Side-chain swaps in a minibinder against Prp

The target is the ribosomal processing cysteine protease Prp from Paenibacillaceae.

Target sequence: MESSHEIEIQRSIIDYESEEYNPFVITFYYNNKDILYGFVARGETGFTQYGLDIVAAGVSSLVINTIHSIQHLTNDQVESEVKRNFTKCILPKLQDNNGSRESIVLLKSLKIGIHSIQNTYGQKYITIEEIKEERKTLVQRLFVR

Starting binder sequence: DQREKIRKLIKRVSEILSRLVRENDPDPEKIARAQVTAAHGLIAKLQYLRLNGIPLTDENIEDFARSYERILKPILSN

Co-folded model of the target and the binder:
Amino acid sequence: MESSHEIEIQRSIIDYESEEYNPFVITFYYNNKDILYGFVARGETGFTQYGLDIVAAGVSSLVINTIHSIQHLTNDQVESEVKRNFTKCILPKLQDNNGSRESIVLLKSLKIGIHSIQNTYGQKYITIEEIKEERKTLVQRLFVR
Amino acid sequence: DQREKIRKLIKRVSEILSRLVRENDPDPEKIARAQVTAAHGLIAKLQYLRLNGIPLTDENIEDFARSYERILKPILSN
Repeated sequence: MESSHEIEIQRSIIDYESEEYNPFVITFYYNNKDILYGFVARGETGFTQYGLDIVAAGVSSLVINTIHSIQHLTNDQVESEVKRNFTKCILPKLQDNNGSRESIVLLKSLKIGIHSIQNTYGQKYITIEEIKEERKTLVQRLFVR
Repeated sequence: DQREKIRKLIKRVSEILSRLVRENDPDPEKIARAQVTAAHGLIAKLQYLRLNGIPLTDENIEDFARSYERILKPILSN
């Protein structure tokens, strides 16, 4: 007879890293001048070994390290929300083209790091998205507004 | 609680990386390389512990953190 408390503890750990939220999706946001100003990360990768999504732990370390570094190394305000399987990080000063160089560096480093982990473990576990504001073309500027 | 210990390990790694970045002002490729090295190291450590039935403890978290700093410092210093 198996212990129901041990099964419940294991299920609680698995729920934090549940395959229901697969794959890990991170969306990077750019303004109309191509400045990376934030991201939203959600889900877990589904790369489960011995009841633990170890790749999700790795990508979570990158995400948390990036937010923590911005908060400790820069004076830029961070609009953040950190929940189970959901992390939002937006820097309004970067969005308005008034952010620090250090914040730009840290966000670009996160993007590079996520791509590296995706390349190592596979695209089926990590999805990377970009949302960019449209820029008006030169023709649009000359003939319509 | 192993989830709590994992969070503690992530926090310790974050503190080390933030300090090294502040001290060395590295370009983004060096920061990304350091962060990737850290993430792969964390994954490998957790895989090893889980495969061998070894729990995270305060002692082995601190041992990992010290090794982690030694590995990251050269990456971020150049």

All structures and binding effects described here are predicted by computer, and none is measured in a laboratory.

1. Q: How would leucine in place of Ile10, histidine in place of Ala32 and asparagine in place of His40 change the starting binder's interaction with the target? A: They are predicted to weaken it greatly. In the parent, meaning the best design so far, Ile10 rests against target Ser61, Ala32 meets target Ser109, and His40 grazes the patch around target Ile117. The new design has no reliable bound structure. Histidine may be too bulky for the alanine's place, but no swap can be singled out.

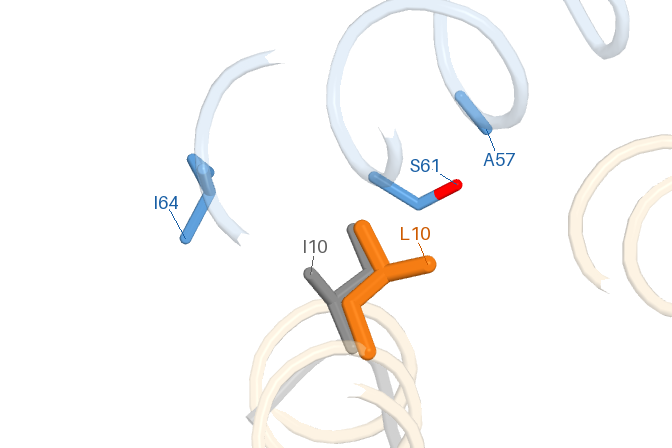
Leucine (new, orange) in place of Ile10 (old, gray), overlaid on the parent's pose beside target Ala57, Ser61 and Ile64 (blue). Each close-up shows one of several predicted models, with close polar atoms joined by dashes; the text counts only contacts that most of the models share.

2. Q: Is binding increased, decreased or unchanged with valine in place of Arg3 and tyrosine in place of Pro28? A: About unchanged, by prediction, so the parent stays. Pro28 touches target Val105, whereas the tyrosine lies against target Leu73, Glu102 and Leu106 and hydrogen-bonds to the Leu73 backbone. Val3 adds only glancing contact where Arg3 has no steady partner. Binder Leu51 loses target Tyr50, which may offset the gains.

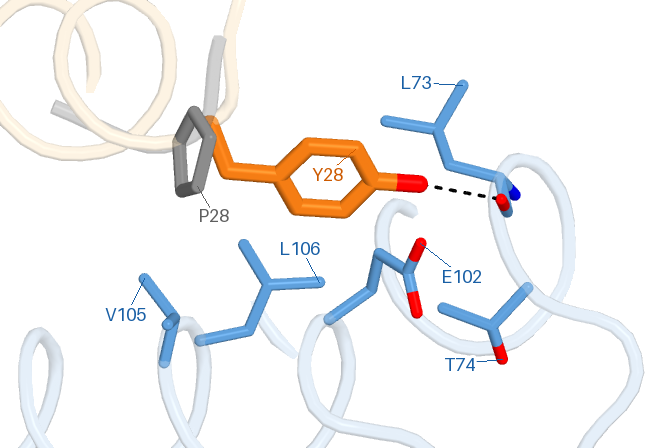
Tyrosine in place of Pro28 near target Leu73, Glu102 and Leu106, with the parent overlaid on the new pose.

3. Q: Does a design with methionine in place of Ile10 and proline in place of Val21 bind less or more avidly than the parent? A: Less avidly, the prediction says. Met10 keeps target Ser61 and adds Ala57 and Ser60, but Pro21 gives up the valine's contact with target Leu73. Target Tyr50 also loses a backbone hydrogen bond from binder Arg50 and contact with binder Leu51. Proline lacks the amide hydrogen that helices use, so it may distort the binder's first helix.

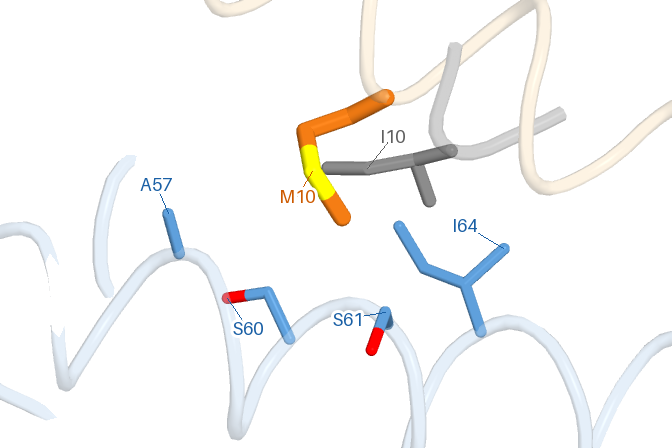
Methionine in place of Ile10, beside target Ala57, Ser60 and Ser61.

4. Q: How would phenylalanine in place of His40 and isoleucine in place of Leu42 change the interaction? A: They are expected to strengthen it, and this design becomes the parent. Both sit on the binder's second helix. Phe40 settles against target Ser116, Ile117 and Thr120, which histidine only brushes, while position 42 touches target Ala57 either way. Binder Gln47 also gains contact with target Tyr50. The more hydrophobic ring plausibly suits its patch, though the two swaps are not tested apart.

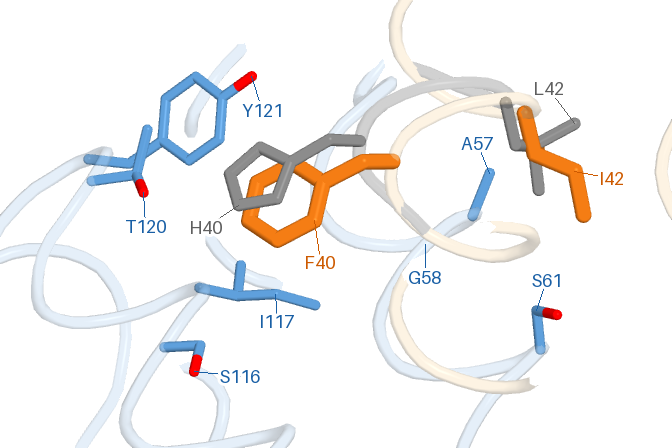
Phenylalanine in place of His40 and isoleucine in place of Leu42, with target Ala57, Ser116, Ile117 and Thr120.

5. Q: Is binding increased, decreased or unchanged with glutamine in place of Arg3, lysine in place of Ala39 and methionine in place of Arg50? A: Sharply decreased in the prediction, with no dependable pose. In this parent, Arg3 forms a salt bridge with target Glu44, Ala39 fits against target Gly58 and Leu62, and Arg50 hydrogen-bonds to the backbone of target Tyr50. Lysine probably forces bulk and charge into a tight spot, and the other swaps cannot reproduce the arginines' bonds.

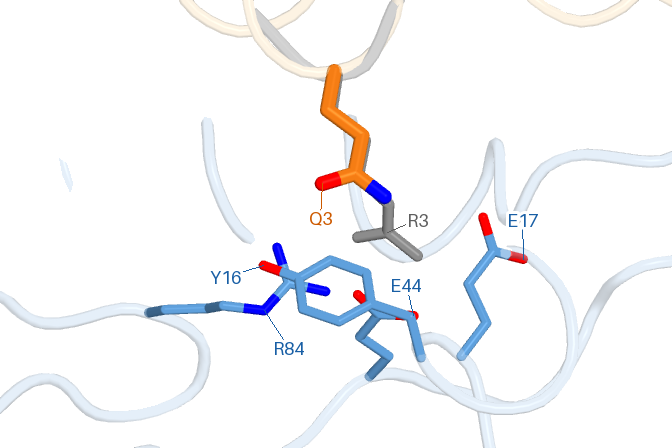
Glutamine in place of Arg3, overlaid on the parent's pose near target Tyr16, Glu44 and Arg84.

6. Q: Would lysine in place of Arg3 and valine in place of Ile43 make binding less or more avid? A: Far less avid, as computed, and the binder cannot be placed with confidence. Ile43 nestles among target Ile54, Val55, Gly58 and Tyr121, and valine, one carbon smaller, may underfill that pocket. Lysine keeps the charge that pairs with target Glu44, but its different shape could also matter.

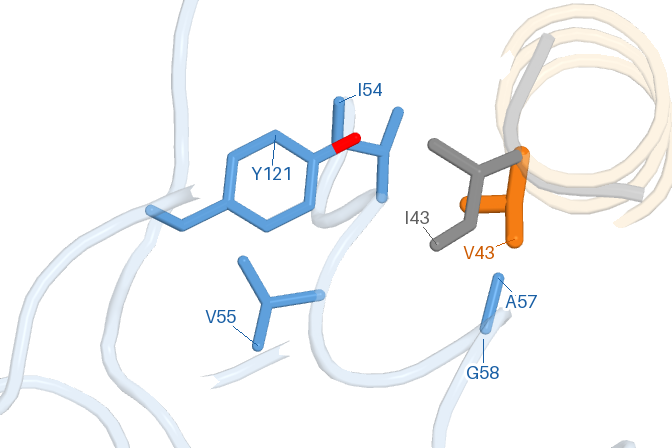
Valine in place of Ile43, among target Ile54, Val55, Gly58 and Tyr121.

7. Q: What would valine in place of Arg3, lysine in place of Leu17 and arginine in place of Gln47 do to the interaction? A: They are predicted to strengthen it, and all three are carried forward. Leu17 merely leans on target Asn65, while lysine hydrogen-bonds to both Asn65 and Ser69, suggesting that this site prefers a polar partner. Arg47 keeps the glutamine's contacts with target Tyr50 and Ile54. Val3 gives up target Tyr16 and the Glu44 salt bridge, but also removes a positive charge near target Arg84.

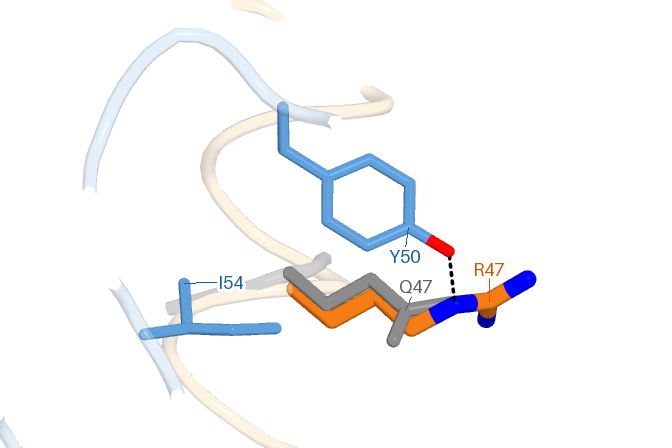
Arginine in place of Gln47, beside target Tyr50 and Ile54.

8. Q: Does binding rise, fall or hold with phenylalanine in place of both Pro28 and Leu46, and tyrosine in place of Arg47? A: Predicted binding falls steeply. In the parent, Pro28 meets target Val105, Leu46 and Arg47 meet target Ile54, and Arg47 hydrogen-bonds to target Tyr50. The aromatic rings may crowd these sites, but there is no trustworthy pose to show it.

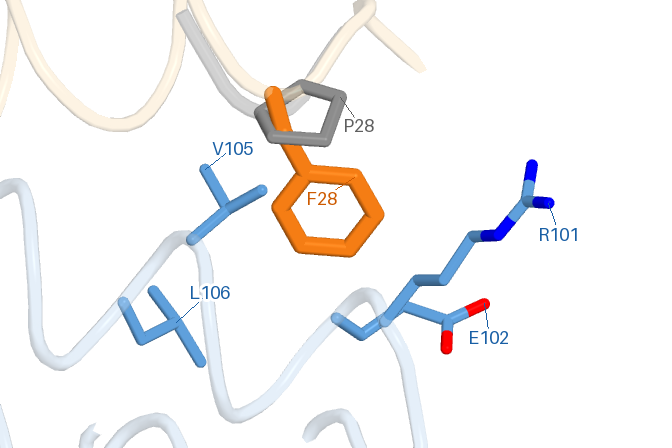
Phenylalanine in place of Pro28, near target Glu102, Val105 and Leu106.

9. Q: Does a design with glutamine in place of Lys17 and glutamate in place of Arg22 bind less or more avidly than the parent? A: More avidly, as modelled, and it becomes the parent. Gln17 keeps the hydrogen bond to target Ser69 and rests against Asn65 instead of bonding to it. Position 22 has no lasting target contact either way, and binder Arg7 now sits near the like-charged target Arg84. These contacts do not explain the gain.

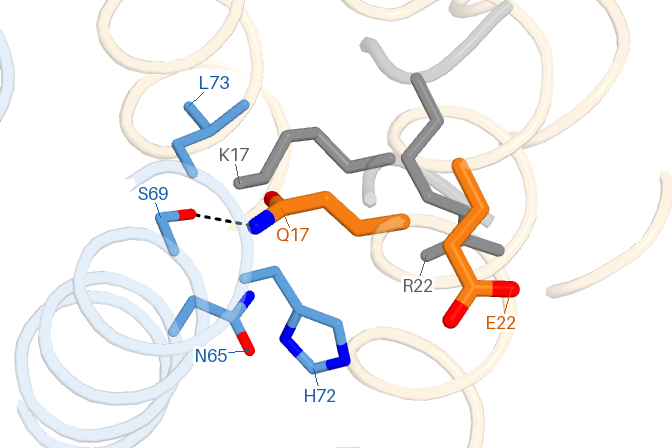
Glutamine in place of Lys17 and glutamate in place of Arg22, with target Asn65, Ser69 and His72.

10. Q: How would glutamate in place of Gln17 and aspartate in place of Glu29 change the interaction? A: They are expected to weaken it. Glu17 only skims target Asn65 and Ser69, losing the glutamine's hydrogen bond. Glu29 forms a salt bridge with target Arg101 and touches Val105, whereas aspartate loses the bridge and most of that contact, probably because it is shorter. Either loss could account for the decline.

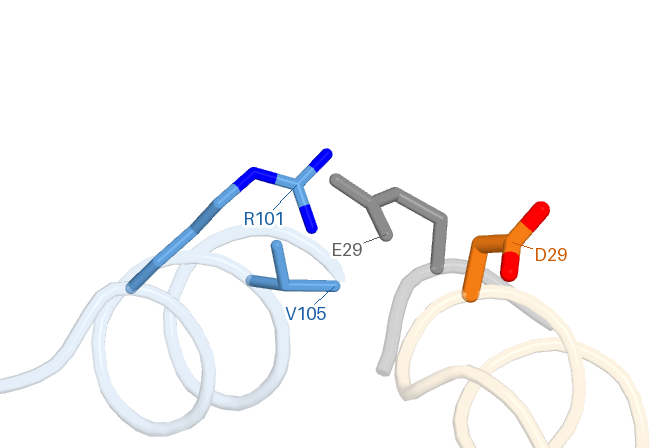
Aspartate in place of Glu29, beside target Arg101 and Val105.

11. Q: Is binding increased, decreased or unchanged with serine in place of Ile10, glutamate in place of Gln35 and valine in place of Ile43? A: Greatly decreased, by prediction, and no convincing complex emerges. In the parent, Ile10 covers target Ala57 and Ser61, Gln35 hydrogen-bonds to target Thr66 and Ser69, and Ile43 fills the pocket by target Val55. Shrinking both isoleucines likely costs hydrophobic packing, while charged glutamate cannot donate hydrogen bonds as the amide can.

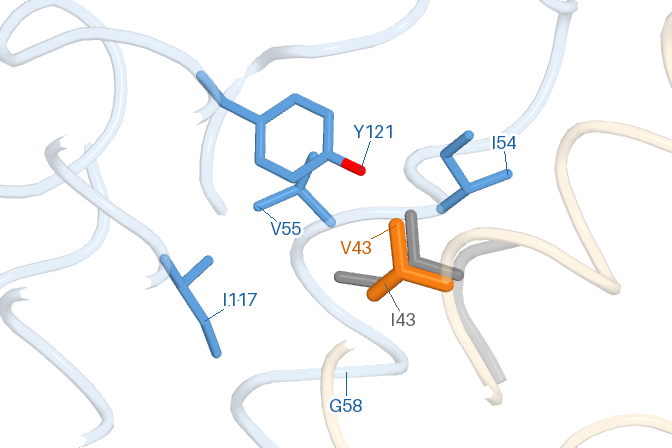
Valine in place of Ile43, overlaid on the parent's pose among target Ile54, Val55 and Tyr121.

12. Q: Would lysine in place of Gln35 and methionine in place of Leu46 make binding less or more avid? A: Much less avid, in the prediction. Lys35 lies against target Asn65 and Thr66 but lacks the glutamine's hydrogen bonds to Thr66 and Ser69. Met46 keeps target Ile54 and adds Ala57. The lost bonds and an unpaired charge at the interface are a likely cause, though methionine may contribute.

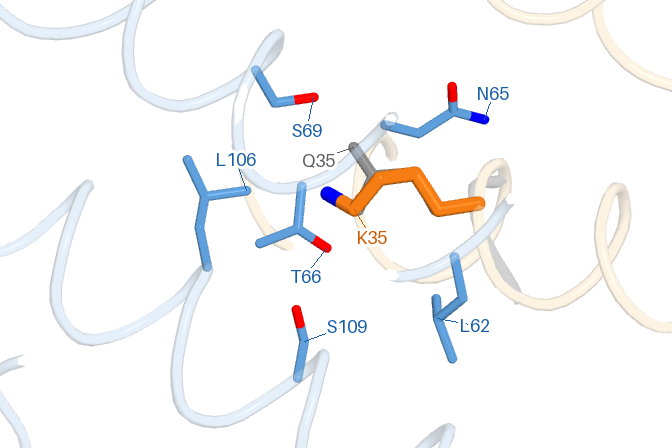
Lysine in place of Gln35, beside target Asn65, Thr66 and Ser69.

13. Q: What would glutamine in place of Arg7, leucine in place of Ala39 and phenylalanine in place of Arg50 do to the interaction? A: They are predicted to weaken it severely, leaving the pose uncertain. Gln7 removes a like charge near target Arg84, but any benefit is outweighed. Leucine may not fit where Ala39 faces target Gly58, and a phenyl ring cannot replace the hydrogen bond from Arg50 to the backbone of target Tyr50.

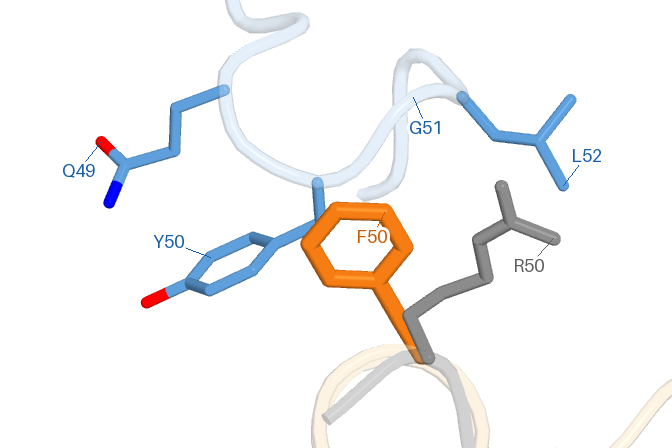
Phenylalanine in place of Arg50, overlaid on the parent's pose beside target Tyr50 and Leu52.

14. Q: Does binding rise, fall or hold with asparagine in place of Glu29, tyrosine in place of Ile42 and threonine in place of Ile43? A: Computed binding falls far below the parent's, without a credible pose. Asparagine cannot keep the salt bridge to target Arg101, tyrosine may be too large beside target Ala57, and threonine brings a smaller, polar group to the pocket by target Ile54 and Val55. Their shares of the loss are unknown.

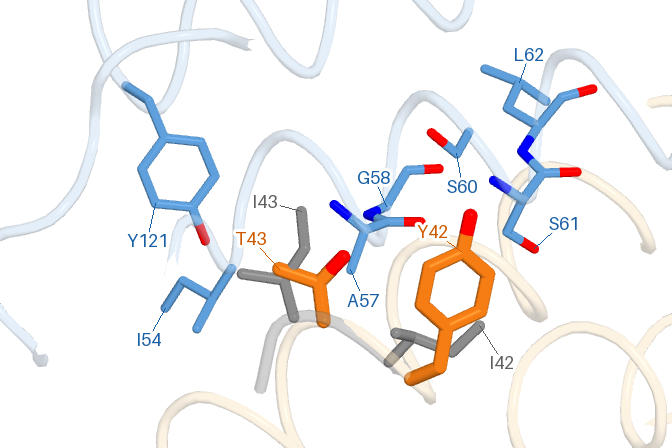
Threonine in place of Ile43 and tyrosine in place of Ile42, overlaid on the parent's pose near target Ile54, Ala57 and Tyr121.

15. Q: Does a design with asparagine in place of Gln35 and lysine in place of Leu46 bind less or more avidly than the parent? A: Far less avidly, as modelled, and its placement is unreliable. The shorter amide may fall short of target Thr66 and Ser69, while lysine brings a charge to where Leu46 covers the hydrophobic target Ile54.

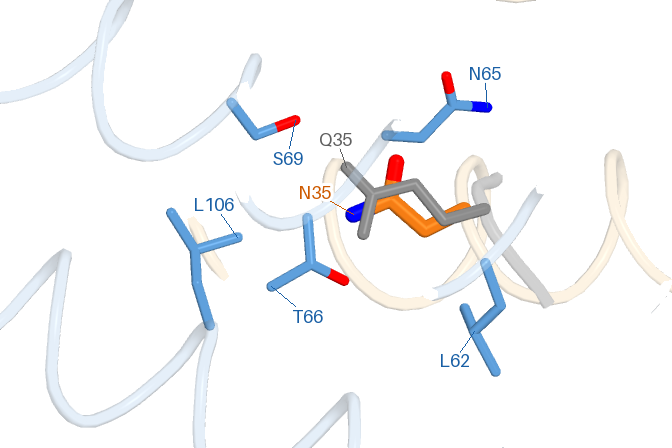
Asparagine in place of Gln35, overlaid on the parent's pose near target Asn65, Thr66 and Ser69.

16. Q: How would valine in place of Ile31 and leucine in place of Val36 change the interaction? A: They are predicted to strengthen it, and both are kept. Val36 hardly reaches target Leu62 and Gly113, whereas leucine sits against target Gly113 and Ile117. Val31 retains target Leu73 but lets go of Leu106. The longer leucine plausibly fills a gap, although its effect is not isolated.

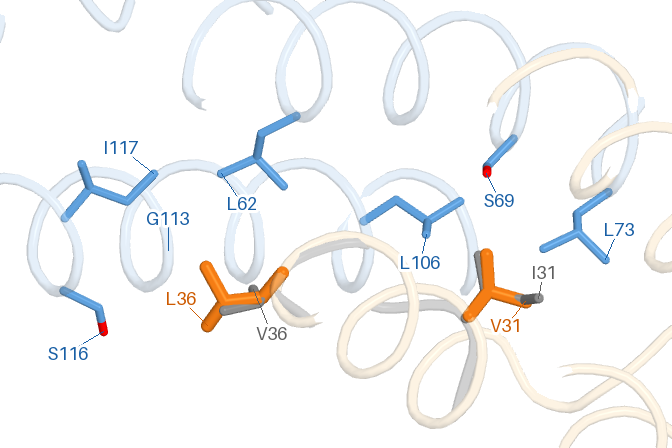
Valine in place of Ile31 and leucine in place of Val36, with target Leu73, Leu106, Gly113 and Ile117.

Design 16 is the best overall, with a confidently modelled interface and far better predicted binding than the start. It carries the new residues Val3, Gln17, Glu22, Val31, Leu36, Phe40, Ile42 and Arg47.

Final binder sequence: DQVEKIRKLIKRVSEIQSRLVEENDPDPEKVARAQLTAAFGIIAKLRYLRLNGIPLTDENIEDFARSYERILKPILSN

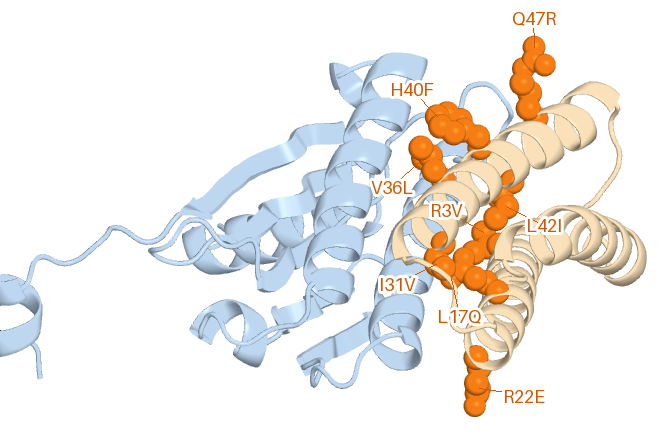
The final complex, with the target pale blue, the binder pale orange and side chains that differ from the start as orange spheres.

Against this target, the predictions favor a closely fitted hydrophobic face on the binder's second helix. Ile43 occupies the pocket of target Ile54, Val55, Gly58 and Tyr121, with aliphatic Ile42 and Leu46 alongside and a small Ala39 opposite target Gly58. Larger nonpolar residues, Leu36 and Phe40, cover target Ile117. From the first helix, Ile10 meets target Ala57 and Ser61, and Val21 meets target Leu73.

The favored polar contacts come from neutral glutamines at binder positions 17 and 35, facing target Asn65, Thr66 and Ser69. Long charged side chains hold the ends, with Glu29 reaching target Arg101, and Arg47 and Arg50 hydrogen-bonding to target Tyr50.

The predictions disfavor designs that shrink binder position 43, enlarge 39, replace Gln35, Leu46 or Arg50, shorten Glu29, or put proline at 21. Each of these swaps comes with others, so the lessons for single positions remain inferences.